The site on the molybdopterin synthase sulfur carrier subunit of a Chloroflexota bacterium posed a problem of mixed chemistry. Hydrophobic side chains on its strands, loops and glycine-rich tail lay among polar and charged groups, so a binder had to cover the former without leaving the latter buried and unpaired.

Target sequence: MTVTVKMAAVIQKLTDNQKEFTADGNDIYNLILNIENRYPGFQSQILTESEEVHQFLNIYVNDEDIRFLAGLQTIINAGDTVSFLPALAGGQ

Starting design, a helical minibinder of 92 residues: DNYVRKYYALKRFFSREIRRLGVSRPEFARLERKFDMAFVDFDEEELDEILNGPELREFLEELVEVVFGDVISDDERLERIAERALEVVRNA

Computed backbone of the complex, before any changes:
């Protein structure tokens, strides 16, 4: 599924200063792996060694925080927007 | 780069102000999302300019209205939050 990806300014360095681009994936985890193929080093900044989202990130599908959906297994569909923004550890 | 420091100081400030409302966890997440989405379309240069430039006060006044406008009806309270946010960014 082709989705629009948005990166908050403070993390755009992970995607070669691209704030918005399209990418493919059927869920959030698969999307992250596909972005990694394009931008090596991306996955290690987004996922922990145990393949969980770093506590310093919020990930949204359309306007919903994936923590209130299925997390990394959240299904994404063509035309969805997936946004990566910084979080505070204490704030989640 | 000091705009990163200023961004995180501002995000910490807004998180504290949202917590002071005593709202539920879903309501906290809803308000935090409004903060996050206000920044989602900035690139690094735009974020630097707004946080270090002459439009900062006006931007923070608008941001406070975006995040708190449907949960705080007291205009003087909203204005005071914006004044405190301004000081936080300038001192970051």
């Amino acid at each position: 599924m082709t989705v629009t990806v948005k990166m908050a300014a403070v993390i755009q360095k992970l995607t070669d200063n691209q704030k918005e681009f399209t990418a493919d994936g059927n869920d959030i985890y698969n999307l992250i792996l596909n972005i990694e193929n394009r931008y090596p080093g991306f996955q290690s900044q987004i996922l922990t060694e145990s393949e969980e989202v770093h506590q310093f990130l919020n990930i949204y599908v359309n306007d919903e925080d994936i923590r209130f959906l299925a997390g990394l297994q959240t299904i994404i569909n063509a035309g969805d927007t997936v946004s990566f923004l910084p979080a505070l550890a204490g704030g989640q | 780069d000091n705009y990163v420091r200023k961004y995180y100081a501002l995000k910490r400030f807004f998180s504290r102000e949202i917590r002071r409302l005593g709202v539920s966890r879903p309501e906290f997440a809803r308000l935090e999302r409004k903060f996050d989405m206000a920044f989602v379309d900035f690139d690094e240069e735009e974020l630097d300019e707004i946080l270090n430039g002459p439009e900062l006060r006006e931007f923070l006044e608008e941001l406070v209205e975006v995040v708190f406008g449907d949960v705080i009806s007291d205009d003087e309270r909203l204005e005071r939050i914006a004044e405190r946010a301004l000081e936080v960014v300038r001192n970051a």

Every structure and binding effect here was computed, and none was measured. Each mutant was built from and compared with the baseline, the best design so far, which at first was the starting design.

## Mutant 1

R33N/D36Y was predicted to be severely damaging. In the baseline's second helix, Arg33 rested against target Tyr60 and Asp63, while Asp36 hydrogen-bonded to target Asn58 and Tyr60 and touched Leu85. The mutant could not be placed reliably on the target, so its contacts were unknown. Tyrosine may have been too large for the aspartate's space.

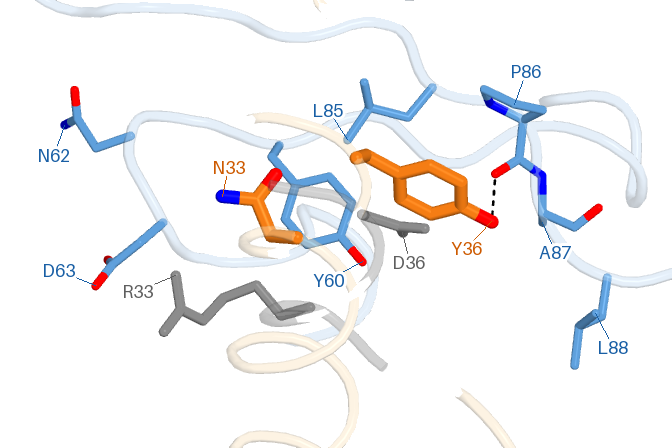
R33N/D36Y near target Tyr60, Asp63 and Leu85, with old side chains in gray, new ones in orange and target residues in blue. Each close-up shows one of several predicted models, with close polar atoms joined by dashes; the text follows the consensus of the predictions, so the two can differ.

## Mutant 2

V4R/D43N gave a large predicted loss and no dependable binding geometry. Binder Val4, in the first helix, had lain against target Val10, whereas the loop residue Asp43 only grazed the target. Putting a long, charged arginine into a hydrophobic contact seemed the likelier cause.

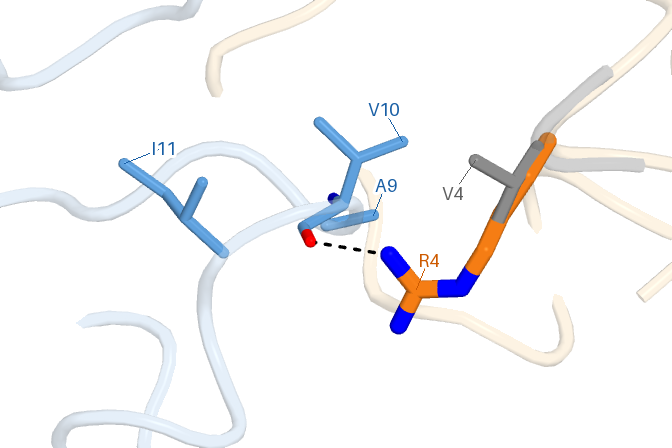
V4R beside target Ala9, Val10 and Ile11.

## Mutant 3

R33F/D36V was far inferior by the score, and its position on the target was uncertain. Both mutations put hydrophobic groups opposite a partly polar surface. Valine could not reproduce Asp36's hydrogen bonds to target Asn58 and Tyr60, but its branched shape or the replacement of binder Arg33 could have mattered more.

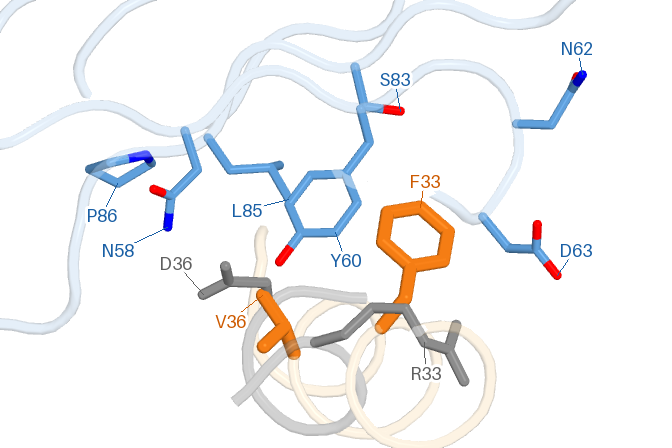
R33F/D36V facing target Asn58, Tyr60, Asp63 and Leu85.

## Mutant 4

D36Y/E44D was predicted to impair binding greatly. No credible complex emerged, even with binder Arg33 intact. This strengthened the suspicion that tyrosine did not fit beside target Tyr60 and Leu85, although shortening Glu44, which reached from the binder's third helix to target Ala9, may have contributed.

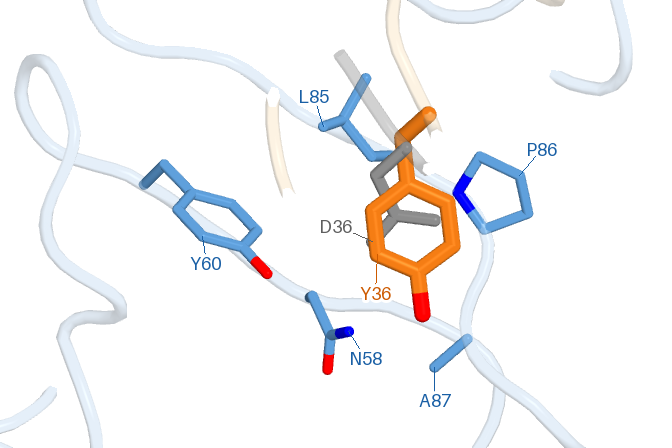
D36Y beside target Asn58, Tyr60 and Leu85.

## Mutant 5

R12S/D36N was predicted to be tolerated, with no real gain, and was not retained. Binder Asn36 kept the hydrogen bond to target Tyr60 and the packing on Tyr60 and Leu85, trading the Asn58 bond for one to the Pro86 backbone. Binder Ser12 lost arginine's contact with target Leu88. Apparently neither original charge was essential.

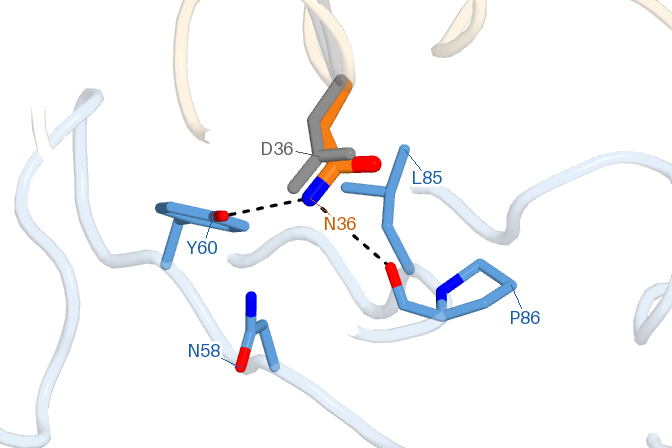
D36N among target Asn58, Tyr60, Leu85 and Pro86.

## Mutant 6

K11A/E44A produced a large predicted gain and became the baseline. Binder Lys11 had leaned on target Ala87 and Leu88, and Glu44 on target Ala9, but the alanines made only glancing contact. Elsewhere, binder Tyr8 reached target Val10, Ser15 met target Leu88 as Arg12 left it, and Glu32 hydrogen-bonded to target Asn58. Removing long, charged side chains from nonpolar surroundings may have let the helices settle better, though neither mutation could be credited alone.

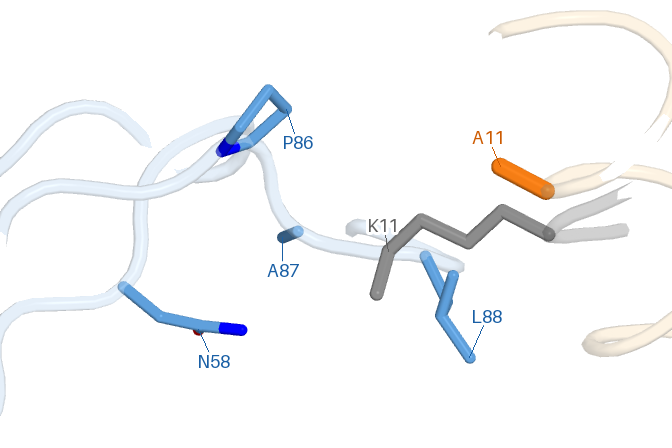
K11A near target Pro86, Ala87 and Leu88.

## Mutant 7

V40A/L47I was predicted to be highly damaging, leaving no trustworthy model of the complex. Binder Val40 had covered target Lys6 and Leu85, and binder Leu47 had touched target Ala9. Shrinking one hydrophobic side chain and moving the other's branch point plausibly loosened this packing.

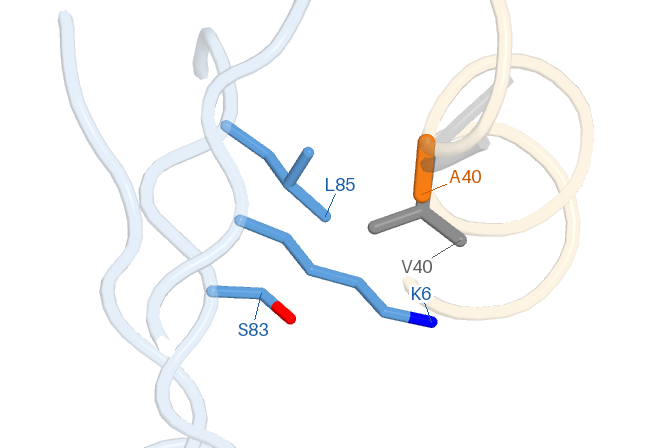
V40A opposite target Lys6, Ser83 and Leu85.

## Mutant 8

By the score, D41H/D70E was far inferior to the baseline. Binder His41 kept the backbone hydrogen bond to target Lys19 but lost aspartate's salt bridge to target Lys6. Since binder position 70 had no stable target contact either way, the salt bridge was the probable explanation, outweighing any relief of repulsion from target Glu20.

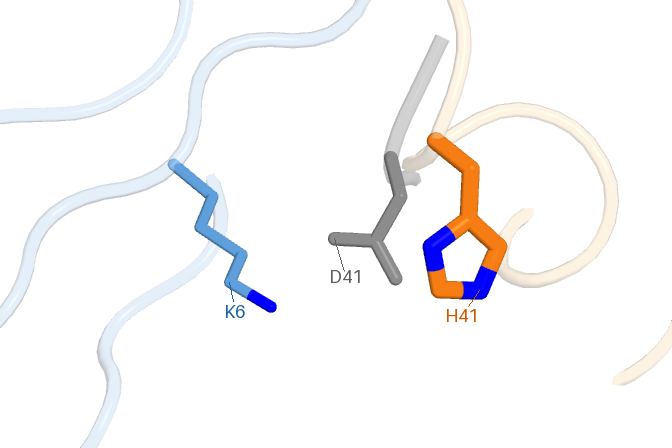
D41H next to target Lys6.

## Mutant 9

Y8W/V40M brought a large predicted loss. Binder Trp8 still touched target Pro86 but lacked tyrosine's contact with Val10. Binder Met40 kept target Lys6 and Leu85 and also reached Ser83. That extra reach evidently did not rescue the pair, and either the missing Val10 contact or the cost of ordering a flexible methionine could have been responsible.

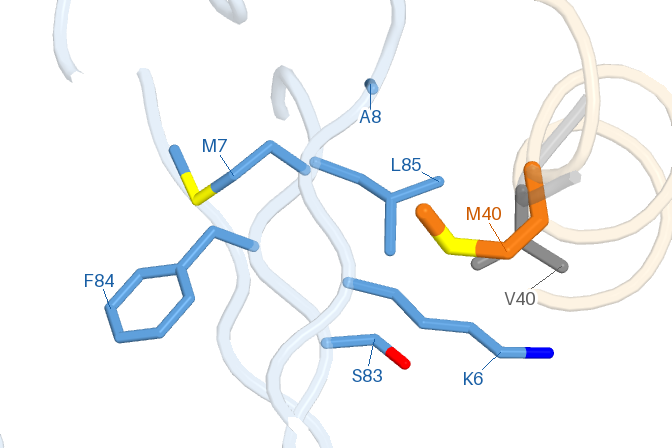
V40M against target Lys6, Ser83 and Leu85.

## Mutant 10

S15A/I50L was predicted to improve binding, and both mutations joined K11A/E44A in the baseline. Binder Ala15 sat against target Leu88 as serine had, and binder position 50 made no lasting target contact, so the contacts did not explain the gain. Alanine may have suited both the helix and the neighboring leucine better, or Leu50 may have helped the binder's own packing.

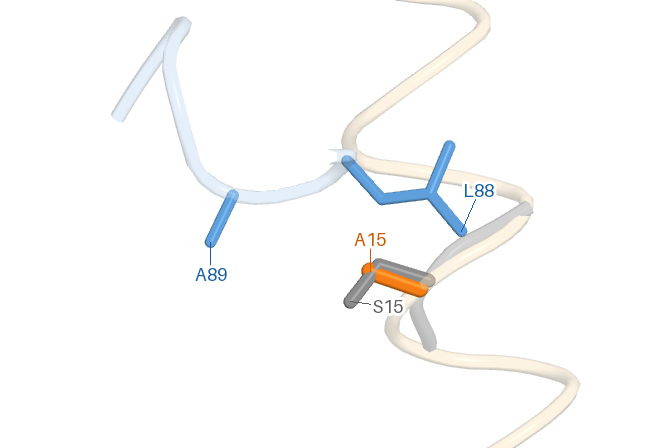
S15A beside target Leu88 and Ala89.

## Mutant 11

A11V/A15I was predicted to impair binding severely. Both new side chains still met target Leu88, and Ile15 added target Ala89, but binder Pro26 lost its contact with target Phe68. Bulkier, beta-branched residues favor helices less than alanine does and may have pushed the binder out of position.

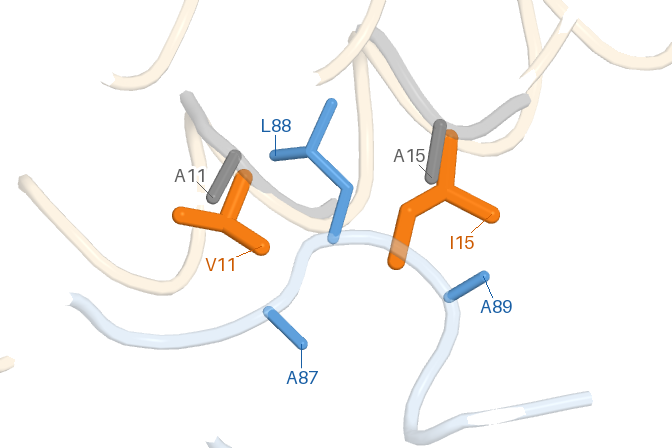
A11V/A15I along target Ala87, Leu88 and Ala89.

## Mutant 12

E32S/M37E led to a large predicted loss, with no convincing bound arrangement. Binder Glu32, although near target Asp65, had formed a salt bridge to target Arg67 and hydrogen bonds to Asn58 and the Leu88 backbone. Serine was probably too short to maintain these. Binder Met37 had packed against target Tyr60 and Asp63, where a glutamate risked charge repulsion.

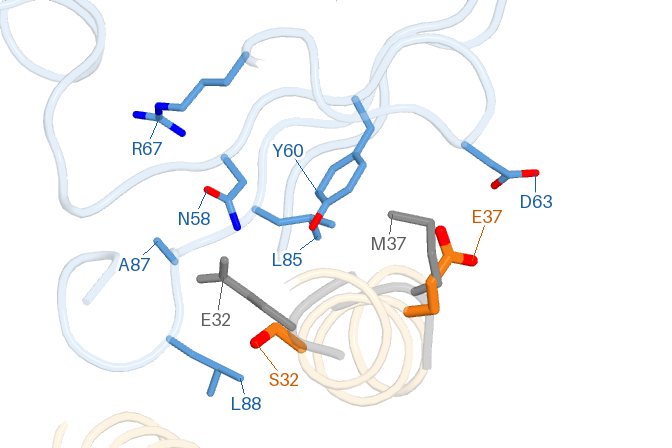
E32S/M37E near target Asn58, Tyr60, Asp63, Arg67 and Leu88.

## Mutant 13

R19V/D36A was about level by the score, and the baseline stayed unchanged. Binder Arg19 had only brushed the target's tail, and valine made no consistent contact. Binder Ala36 gave up the hydrogen bonds to target Asn58 and Tyr60 but still touched Leu85. Those bonds thus seemed dispensable, perhaps offset by new packing of binder Phe28 on target Leu88 and binder Met37 on target Leu85.

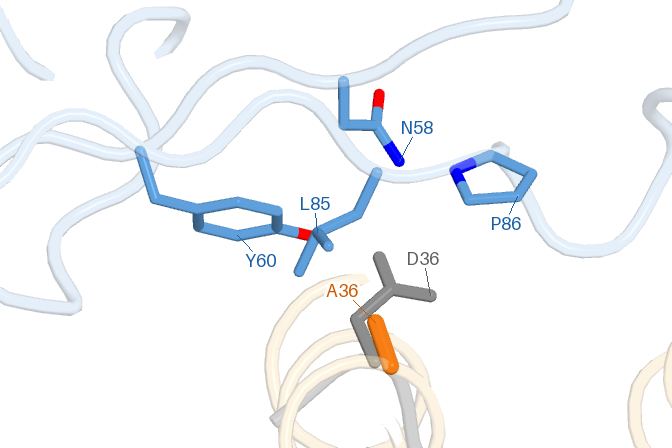
D36A facing target Asn58, Tyr60 and Leu85.

## Mutant 14

D36E/D41N was predicted to be strongly damaging. Binder Glu36 kept aspartate's hydrogen bonds and added one to the backbone of target Leu88, while binder Asn41 reduced the salt bridge with target Lys6 to a hydrogen bond. Binder Pro26 also left target Phe68, and binder Arg25 approached the like-charged target Arg67. Either the lost charge or a shift caused by the longer glutamate could have accounted for the result.

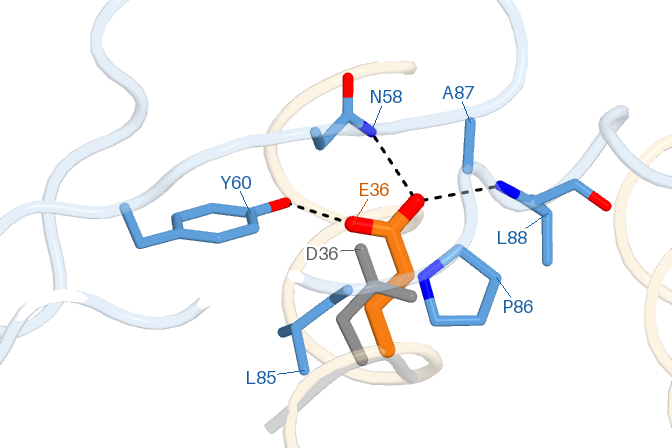
D36E among target Asn58, Tyr60, Leu85 and Leu88.

## Mutant 15

F35Y/D36E was far inferior by the score. Binder Tyr35 lay against target Leu88 as phenylalanine had, and Glu36 again bonded to that leucine's backbone. However, binder Val4 and Pro26 parted from target Val10 and Phe68, respectively, and binder Arg33 lost its hydrogen bond to the backbone of target Asp63. Together, the Glu36 mutants suggested that extra length disturbed distant contacts, though neither isolated the mutation.

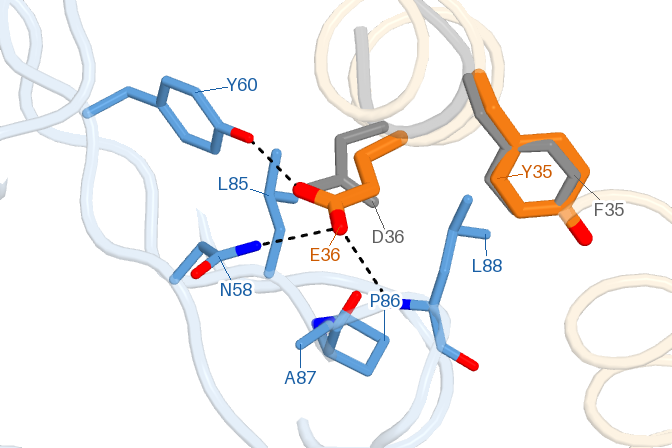
F35Y/D36E beside target Asn58, Tyr60, Leu85 and Leu88.

## Mutant 16

E32D/D36Y gave a large predicted loss, and its binding mode could not be established. The shorter binder Asp32 may have failed to span target Asn58, Arg67 and Leu88. Yet every mutant carrying Tyr36 had fared this way, so the effect of E32D itself remained unclear.

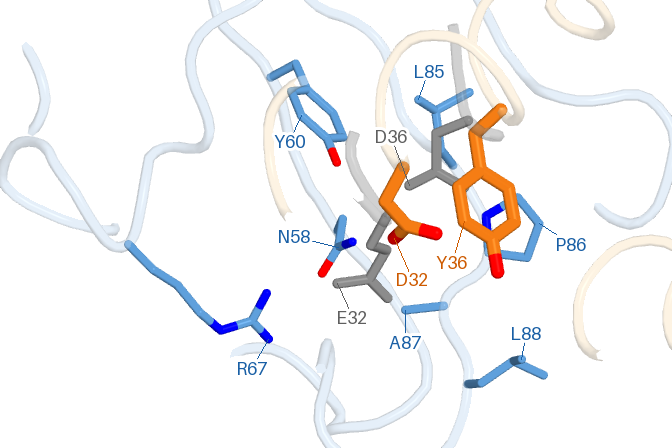
E32D/D36Y near target Asn58, Tyr60, Arg67 and Leu88.

## The resulting design

The best design was mutant 10, carrying K11A/S15A/E44A/I50L. It was far superior to the starting design by the score, and its interface was predicted with confidence.

Final sequence: DNYVRKYYALARFFAREIRRLGVSRPEFARLERKFDMAFVDFDAEELDELLNGPELREFLEELVEVVFGDVISDDERLERIAERALEVVRNA

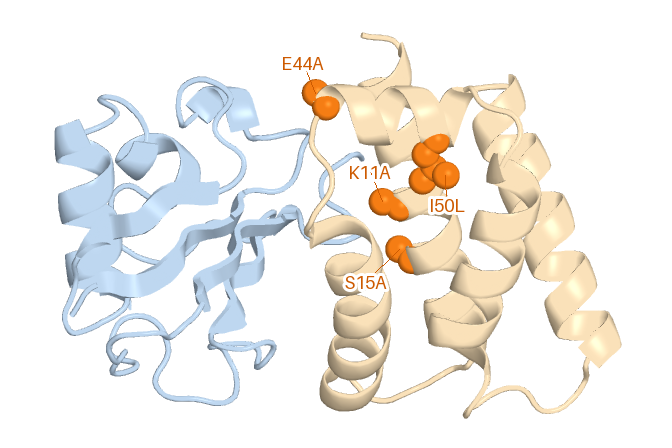
The whole final complex, with the target in pale blue, the binder in pale orange and side chains that differ from the start as orange spheres.

## What the predictions favored

The predictions favored small side chains against the target's tail, with alanine at binder positions 11 and 15 facing target Leu88. Alanine at binder position 44 and leucine at 50 accompanied the gains but were never tested alone. Hydrophobic packing came from binder Val4, Tyr7 and Tyr8 around target Val10, binder Val40 on target Leu85, binder Met37 on target Tyr60 and binder Leu47 on target Ala9. Several inferior mutants lost the contact between binder Pro26 and target Phe68.

The favored polar anchors were acidic: binder Asp41 paired with target Lys6, and binder Glu32 with target Arg67 and Asn58. Binder position 36 appeared to need a compact side chain more than a charge, accepting aspartate, asparagine or alanine.

Within the limits of paired mutations, the predictions argued against tyrosine, valine or glutamate at binder position 36, branched residues at 11 and 15, resizing Val40, adding charge at 4 or 37, and removing either acidic anchor.